Designing a minibinder against FabZ

A glutamate set among mostly nonpolar side chains is the most distinctive residue of this site on FabZ, the 3-hydroxyacyl-[acyl-carrier-protein] dehydratase of fatty acid synthesis. All structures and binding outcomes here are computed predictions, not experimental findings.

Target sequence: MSTLTDVNTDNASSTNPKQSDTNPSNKAVLTLEEIQKILPHRYPFALVDRIIEYVPGKLAVGIKNVTFNEPYFQGHFPGRPIMPGVMIVEAMAQVGGIVLTQLPDDMDGNLFVFAGIDKIRFRRPVVPGDQLVMKTELLSIKRRRFGKMQASALVNGERVTEGELMFSLVD

Starting binder, 66 residues: SDPDEAIARFKAELKRLAKSPDQDAKYKFVYRILAYIAKQDDDEAALKIYFAVRNELMALMMKRKR

Here is the predicted structure of the unmutated complex.
């Protein structure tokens, strides 16, 4: 089934329904290569596959496809692969890094470091085959030095993890 | 066991490995930290340990080639 844009391709694609207009409202998409120009994270800690919504200095929405070939599944857990909660939090923090690296107008050009977490909730296990949709949103900046972000991760529209990420400027 | 003691041991070894040319040793130790964290029954303790060493882990891995 083709979308609006691919109805006339020589497509070998055989599946999916689709409609084409499922969610095309935001066009600010960063590919992995573009993310890597902004963030320093590399294999095996590059945990954001794409940014699908991006409002500089306010919020970002990123995705990660969870696959069995990820290194932490070797031991977590034999016979029952579950993405460790710490890796979900790290992925959300990397989405938050997109927001933080684009705060030039409100900040004096200082370096941000991830300084803490608060109110973390793990609501459901995340398993291979899931797609994490992760939103981070800047909540506040205190004394131009201490910031707080709301973070959440969804799978199939349902919240699996949520919490607050804290950062601080350092010189 | 004391998370602060584990954090201190991990940081000391990460600092030593940053000076080493042995890339396989770096991967092995990163996986050892992740396995230790994954075995914590307390999610808050696991997050505390990871967050405390995150910067050193990222610095070690970001300097790798390929």

That glutamate, target E90, takes a salt bridge from binder R54 and a hydrogen bond from binder Y50, both on helix 3. The same helix lays L47, F51, M58 and M61 against nonpolar target residues, while helix 2 contributes Y27, V30, Y31, L34, I37 and A38. Each candidate changes the best binder so far, called the template, and is compared with it.

1. Per the model, M61->Y probably does not alter affinity for the target. This helix 3 position trades contact with target F45 for contact with target P40, apparently an even exchange of nonpolar surfaces. The starting binder remains the template.

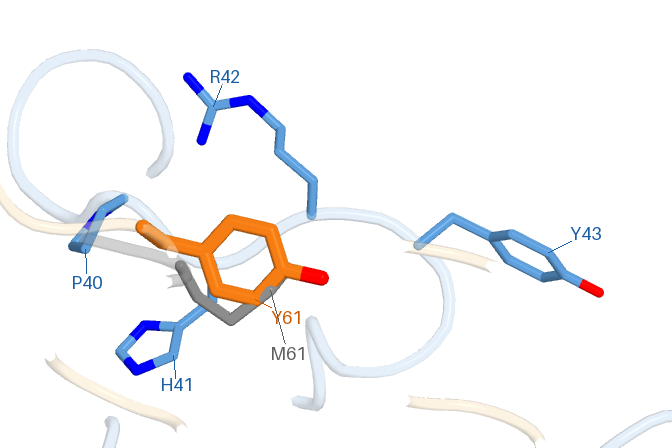
M61->Y near target P40, H41, R42 and Y43, with the old binder laid onto the new pose, the old side chain gray, the new one orange and target residues blue. Here and below, any dashes link polar atoms that lie close in one sampled model; only those that persist from model to model count as bonds in the text.

2. For M62->N, the predicted binding result is a gain over the template. Both side chains rest on target P40 from the loop after helix 3, so the local contact does not explain it. Elsewhere, binder Y31 gains a hydrogen bond to target Y43 and contact with target P44, and the binder's A38 backbone bonds to target H76, suggesting that helix 2 seats better. N62 is carried forward.

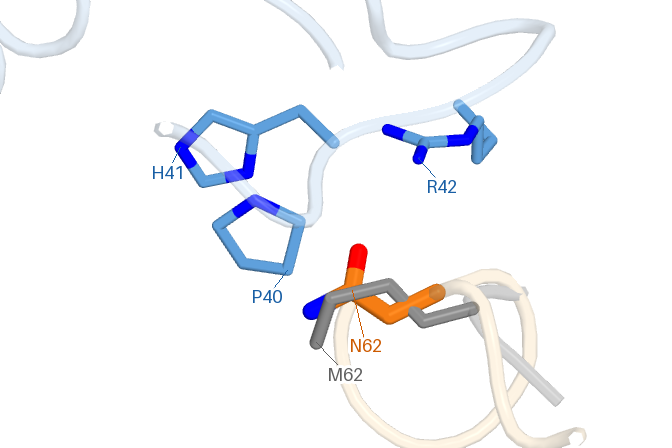
M62->N beside target P40, H41 and R42.

3. The likely effect of R54->K + M61->Y + N62->L is that modelled binding gets weaker. Lysine keeps the salt bridge to target E90, and the other two side chains reach additional target residues, but binder V30 and M58 both leave target F45. That lost packing may outweigh the additions, though no single change can be blamed. The template stands.

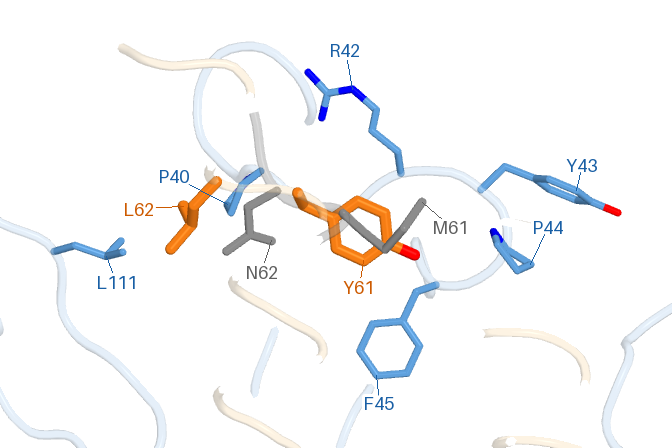
M61->Y + N62->L near target P40, R42, F45 and L111, with the old binder laid onto the new pose.

4. The model suggests that Y31->E + K39->R + D43->E leaves affinity about the same. On helix 2, E31 keeps the hydrogen bond to target Y43 but loses the ring's packing on target Y43 and P44, while R39 settles against target G75. Binder position 43 still meets target F122. These changes are not kept.

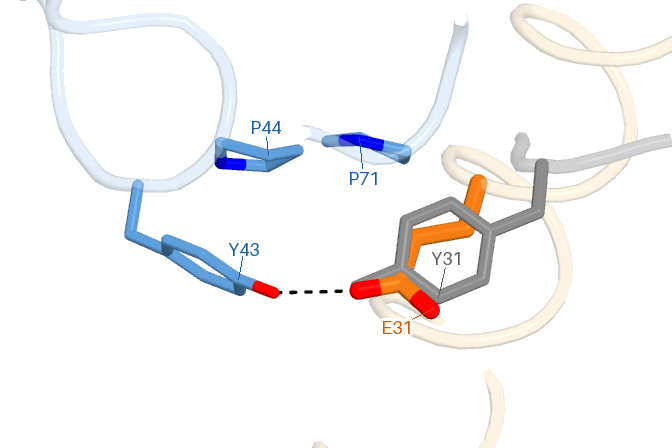
Y31->E beside target Y43, P44 and P71.

5. For L47->M, computed binding is on a par with the template. Methionine, also nonpolar but more flexible, keeps this helix 3 position against target V86, I117 and F122 while losing target V89. Binder D43 also slips off target F122. Leucine stays.

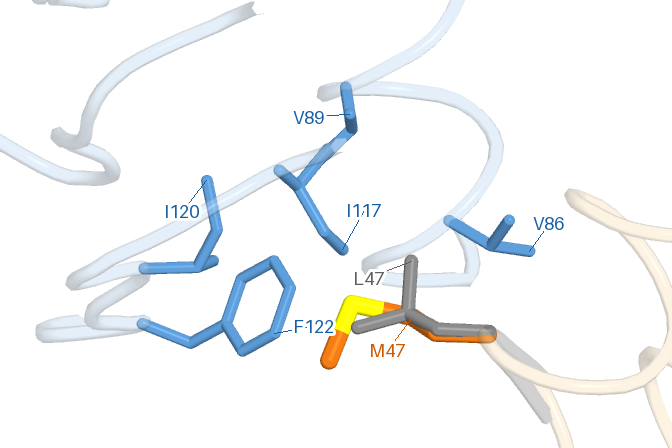
L47->M among target V86, V89, I117 and F122.

6. The expected effect of Y31->E + M58->F + N62->F is weaker binding. In the template, Y31 hydrogen-bonds to target Y43, M58 lies on target F45 and E90, and N62 meets target P40. The candidate cannot be placed reliably, so its contacts offer no explanation, and it is set aside.

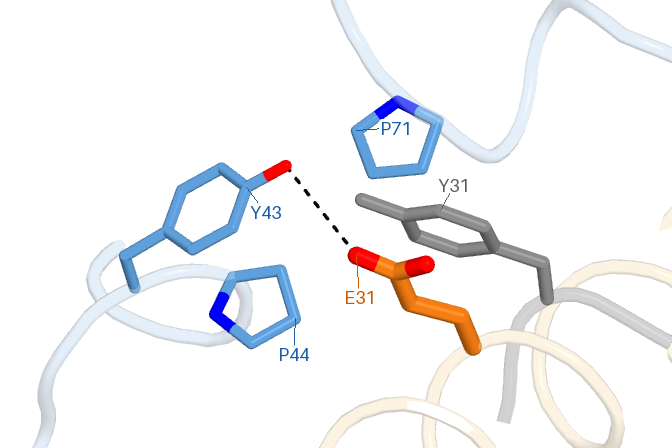
Y31->E with target Y43, P44 and P71.

7. Per the model, F51->Y probably lowers affinity. The phenylalanine on helix 3 sits against target V89, F114 and I117. The new pose is uncertain, but a plausible cost is burying a hydroxyl among side chains that cannot hydrogen-bond to it. F51 is retained.

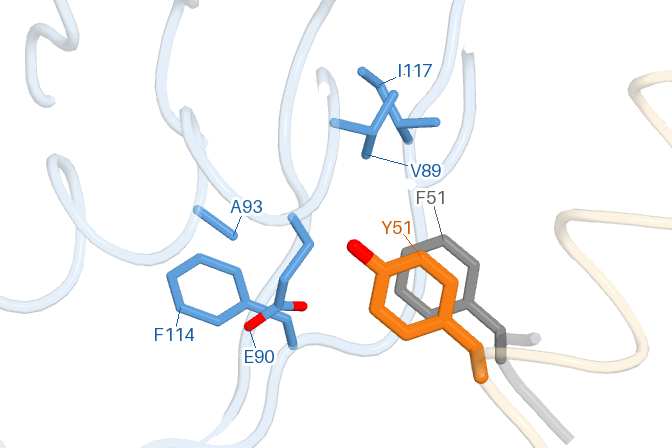
F51->Y among target V89, E90, F114 and I117.

8. For Y31->R + A38->I + R54->H, the predicted binding result is a large loss. The original residues make polar links to target Y43, H76 and E90, respectively, and no dependable pose emerges for their replacements. Histidine, short and mostly neutral, would be a poor salt-bridge partner, and isoleucine may crowd target H76, but these effects cannot be separated. The template is unchanged.

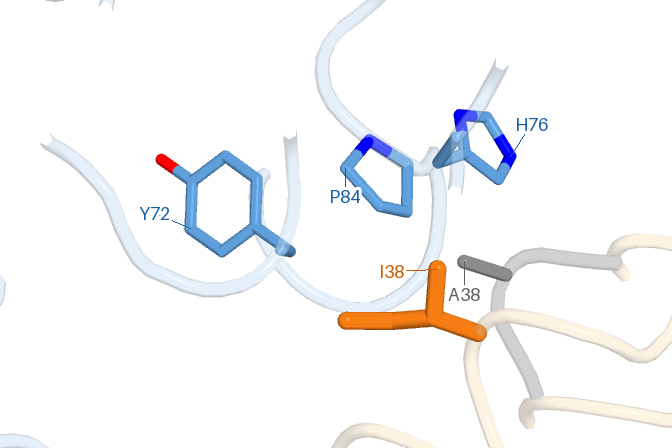
A38->I near target Y72, H76 and P84.

9. With Y31->L + L47->M + N62->M, binding is expected to get neither stronger nor weaker. L31 holds only target P71, M47 loses target V89, and M62 stays on target P40, although binder K63 loses its backbone hydrogen bond there. The tie suggests that asparagine's earlier advantage at 62 depends on context. Nothing is carried forward.

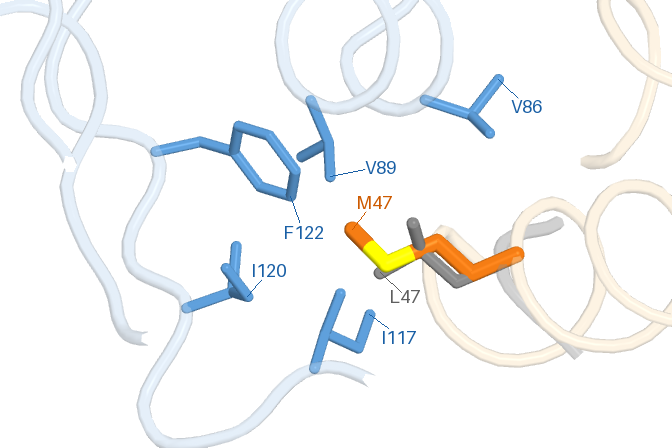
L47->M with target V86, V89, I117 and F122.

10. According to the model, A46->F probably reduces affinity. This helix 3 alanine only grazes target V86, yet a light contact need not mean spare room. The ring may be too bulky, though there is no trustworthy pose to confirm it. Alanine stays.

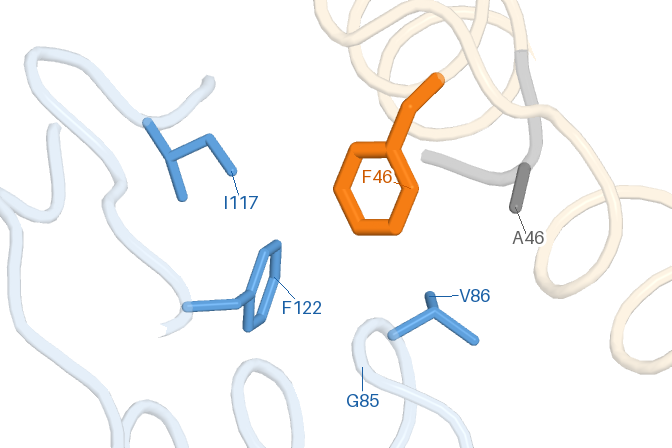
A46->F near target G85, V86, I117 and F122.

11. For D43->A + A46->M + L57->V, computed binding falls below the template's. Along helix 3, D43 touches target F122, A46 brushes target V86 and L57 lies on target F45. The candidate's placement is unresolved. Crowding at 46 would fit this result and the previous one, but shortening the other two residues could also matter. All three changes are dropped.

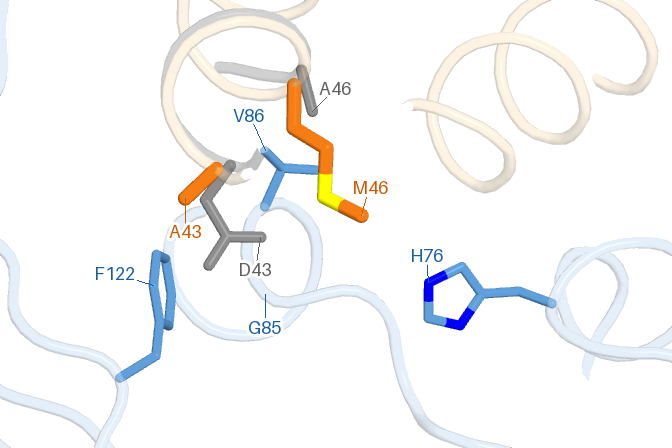
D43->A + A46->M near target H76, G85, V86 and F122.

12. The predicted effect of A38->G is that binding gets stronger. Removing the methyl group ends its packing on target H76, and the two residues are now joined backbone to backbone by a hydrogen bond. Binder Y50 gains target F114 and binder M58 gains target H41, while binder V30, Y31 and D43 each lose an interaction. Glycine usually costs helix stability, but here it may let helix 2 settle differently. G38 joins the template.

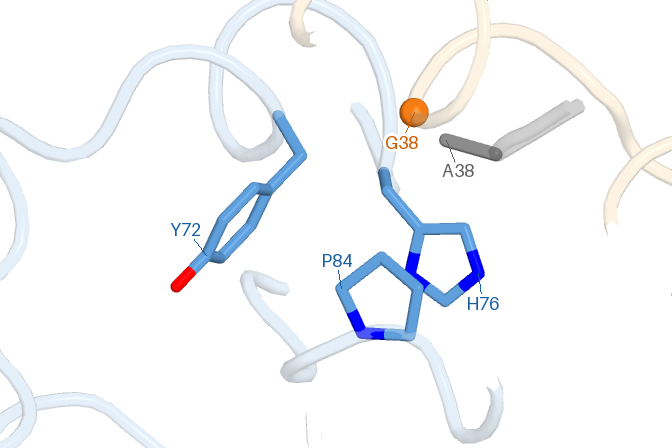
A38->G beside target Y72, H76 and P84.

13. Per the model, L47->M on this template probably boosts affinity. Either residue touches target V86 and I117, and the additions lie elsewhere: binder L34 reaches target P44, and binder M61 reaches target R42. The same change is neutral in candidate 5, so its value seems to depend on the fit that G38 allows. M47 is kept.

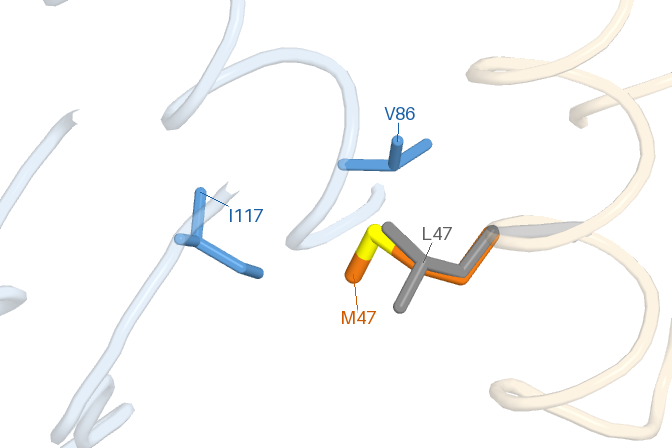
L47->M against target V86 and I117.

14. For D41->P + M61->V + K63->R, the modelled binding result is a gain. Loop position 41 gives up a faint touch on target F77, and position 61 moves from target R42 to P44. Where K63 has no stable contact, R63 hydrogen-bonds to the backbone of target Q36 and K37 and pairs its own backbone with that of target P40. These bonds plausibly outweigh repulsion from nearby target R42, although arginine's share is not isolated. All three changes go forward.

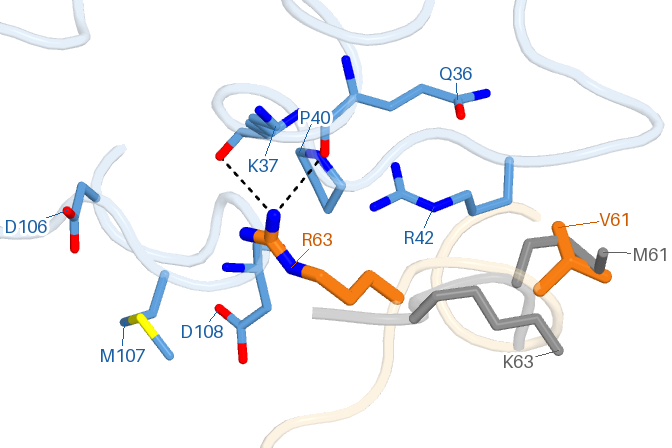
M61->V + K63->R near target Q36, K37, P40 and R42.

15. The expected effect of Y27->L is binding that is neither stronger nor weaker. Leucine on helix 2 covers target Y43 and P44 as tyrosine does, suggesting that nonpolar contact is enough here. The template keeps Y27.

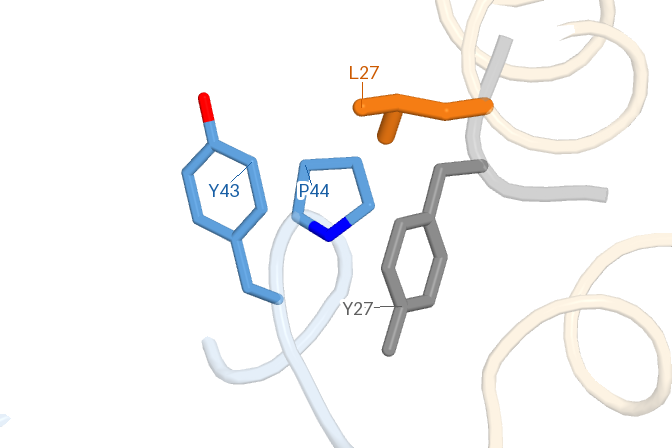
Y27->L against target Y43 and P44.

16. The model indicates that M58->F probably lowers affinity sharply. Both residues contact target H41 and F45. Binder N62 gains target H41, while binder V61 loses target P44, but such modest shifts do not explain so large a drop. The candidate is set aside.

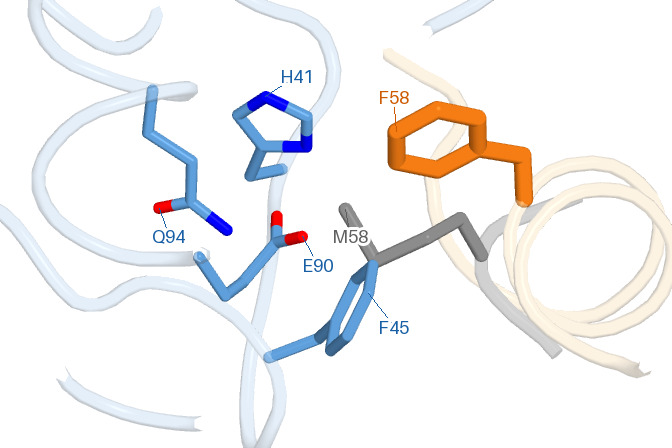
M58->F among target H41, F45, E90 and Q94.

17. For L57->M, predicted binding matches the template. One nonpolar side chain replaces another of similar size on target F45, and binder Y27 loses target P44 at no evident cost. The change is not adopted.

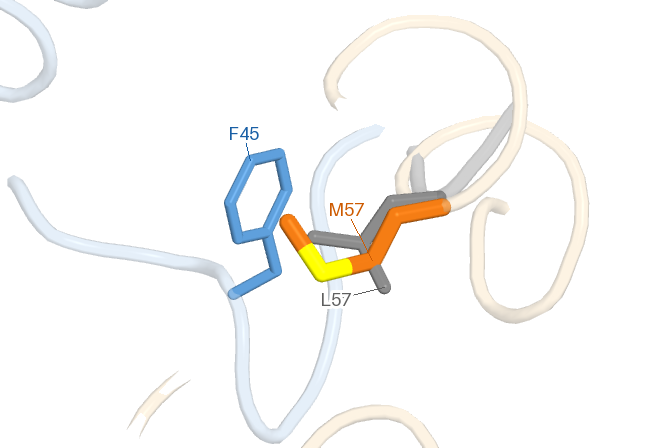
L57->M against target F45.

18. The computed effect of A35->I + L57->M + M58->F is stronger binding. On helix 2, I35 keeps alanine's contact with target Q74 and extends to target P71. M57 and F58 retain their predecessors' partners. Binder N62 gains target H41 and a hydrogen bond to the backbone of target R42, while binder F51 loses target I117. Alone, L57->M is neutral and M58->F very unfavorable, so either I35 compensates or the changes cooperate. The set becomes the template.

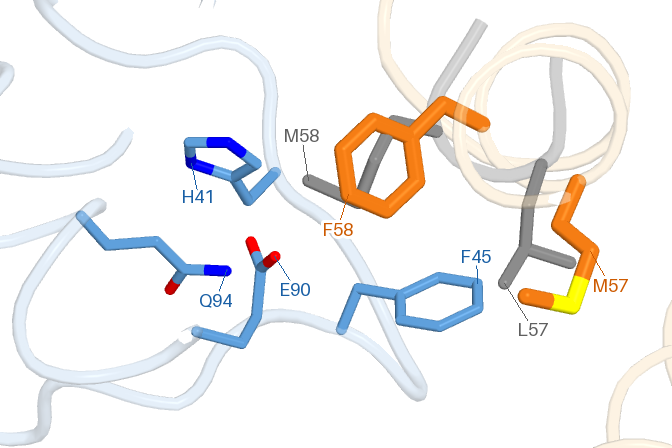
L57->M + M58->F near target H41, F45, E90 and Q94.

19. Per the model, I35->H + R54->E + V61->W probably lowers affinity greatly. H35 loses target P71, and W61 adds target R42 while binder F58 comes off target F45. E54 forfeits the salt bridge to target E90 and scarcely reaches target F114. Reversing the charge opposite a glutamate is the likeliest cause, though it is not tested alone. The template stands.

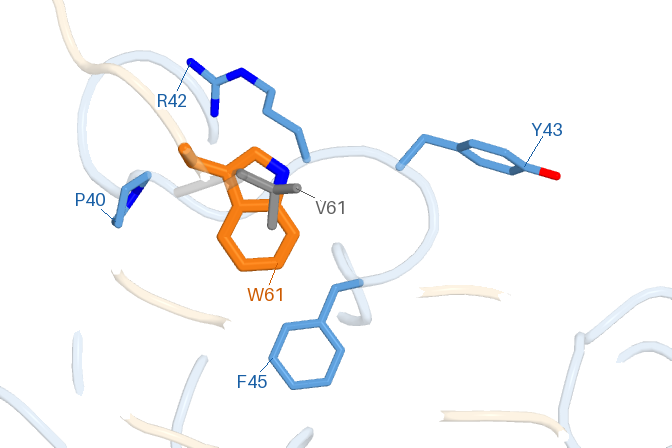
V61->W near target P40, R42, Y43 and F45, with the old binder laid onto the new pose.

The best design is candidate 18, which has a confidently modelled interface and is predicted to bind far better than the start. It carries A35->I + A38->G + D41->P + L47->M + L57->M + M58->F + M61->V + M62->N + K63->R.

Final sequence: SDPDEAIARFKAELKRLAKSPDQDAKYKFVYRILIYIGKQPDDEAAMKIYFAVRNEMFALVNRRKR

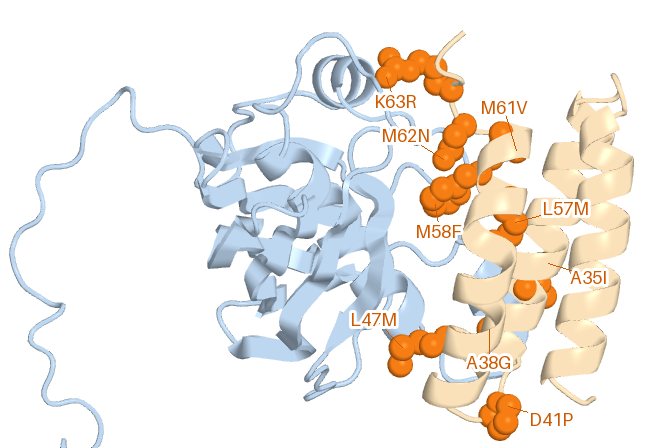
The whole final complex, with the target pale blue, the binder pale orange and side chains that differ from the start as orange spheres.

The predictions favor a binder that meets target E90 with R54 and Y50 and surrounds that polar pair with nonpolar packing. Binder M47 and F51 cover the patch formed by target V86, V89, F114, I117 and F122. Binder V30, L34, M57, F58 and V61 gather around target F45, with F58 favored only in the company of I35 and M57.

On helix 2, the predictions favor glycine at 38, facing target H76, and tolerate some variety at 27 and 31. In the terminal loop they favor polar side chains, N62 and R63, that can hydrogen-bond to the target's backbone. They argue against a hydroxyl on the ring at 51 and bulk at 46, and, on the evidence of combined changes only, against bulk at 38 or replacing R54.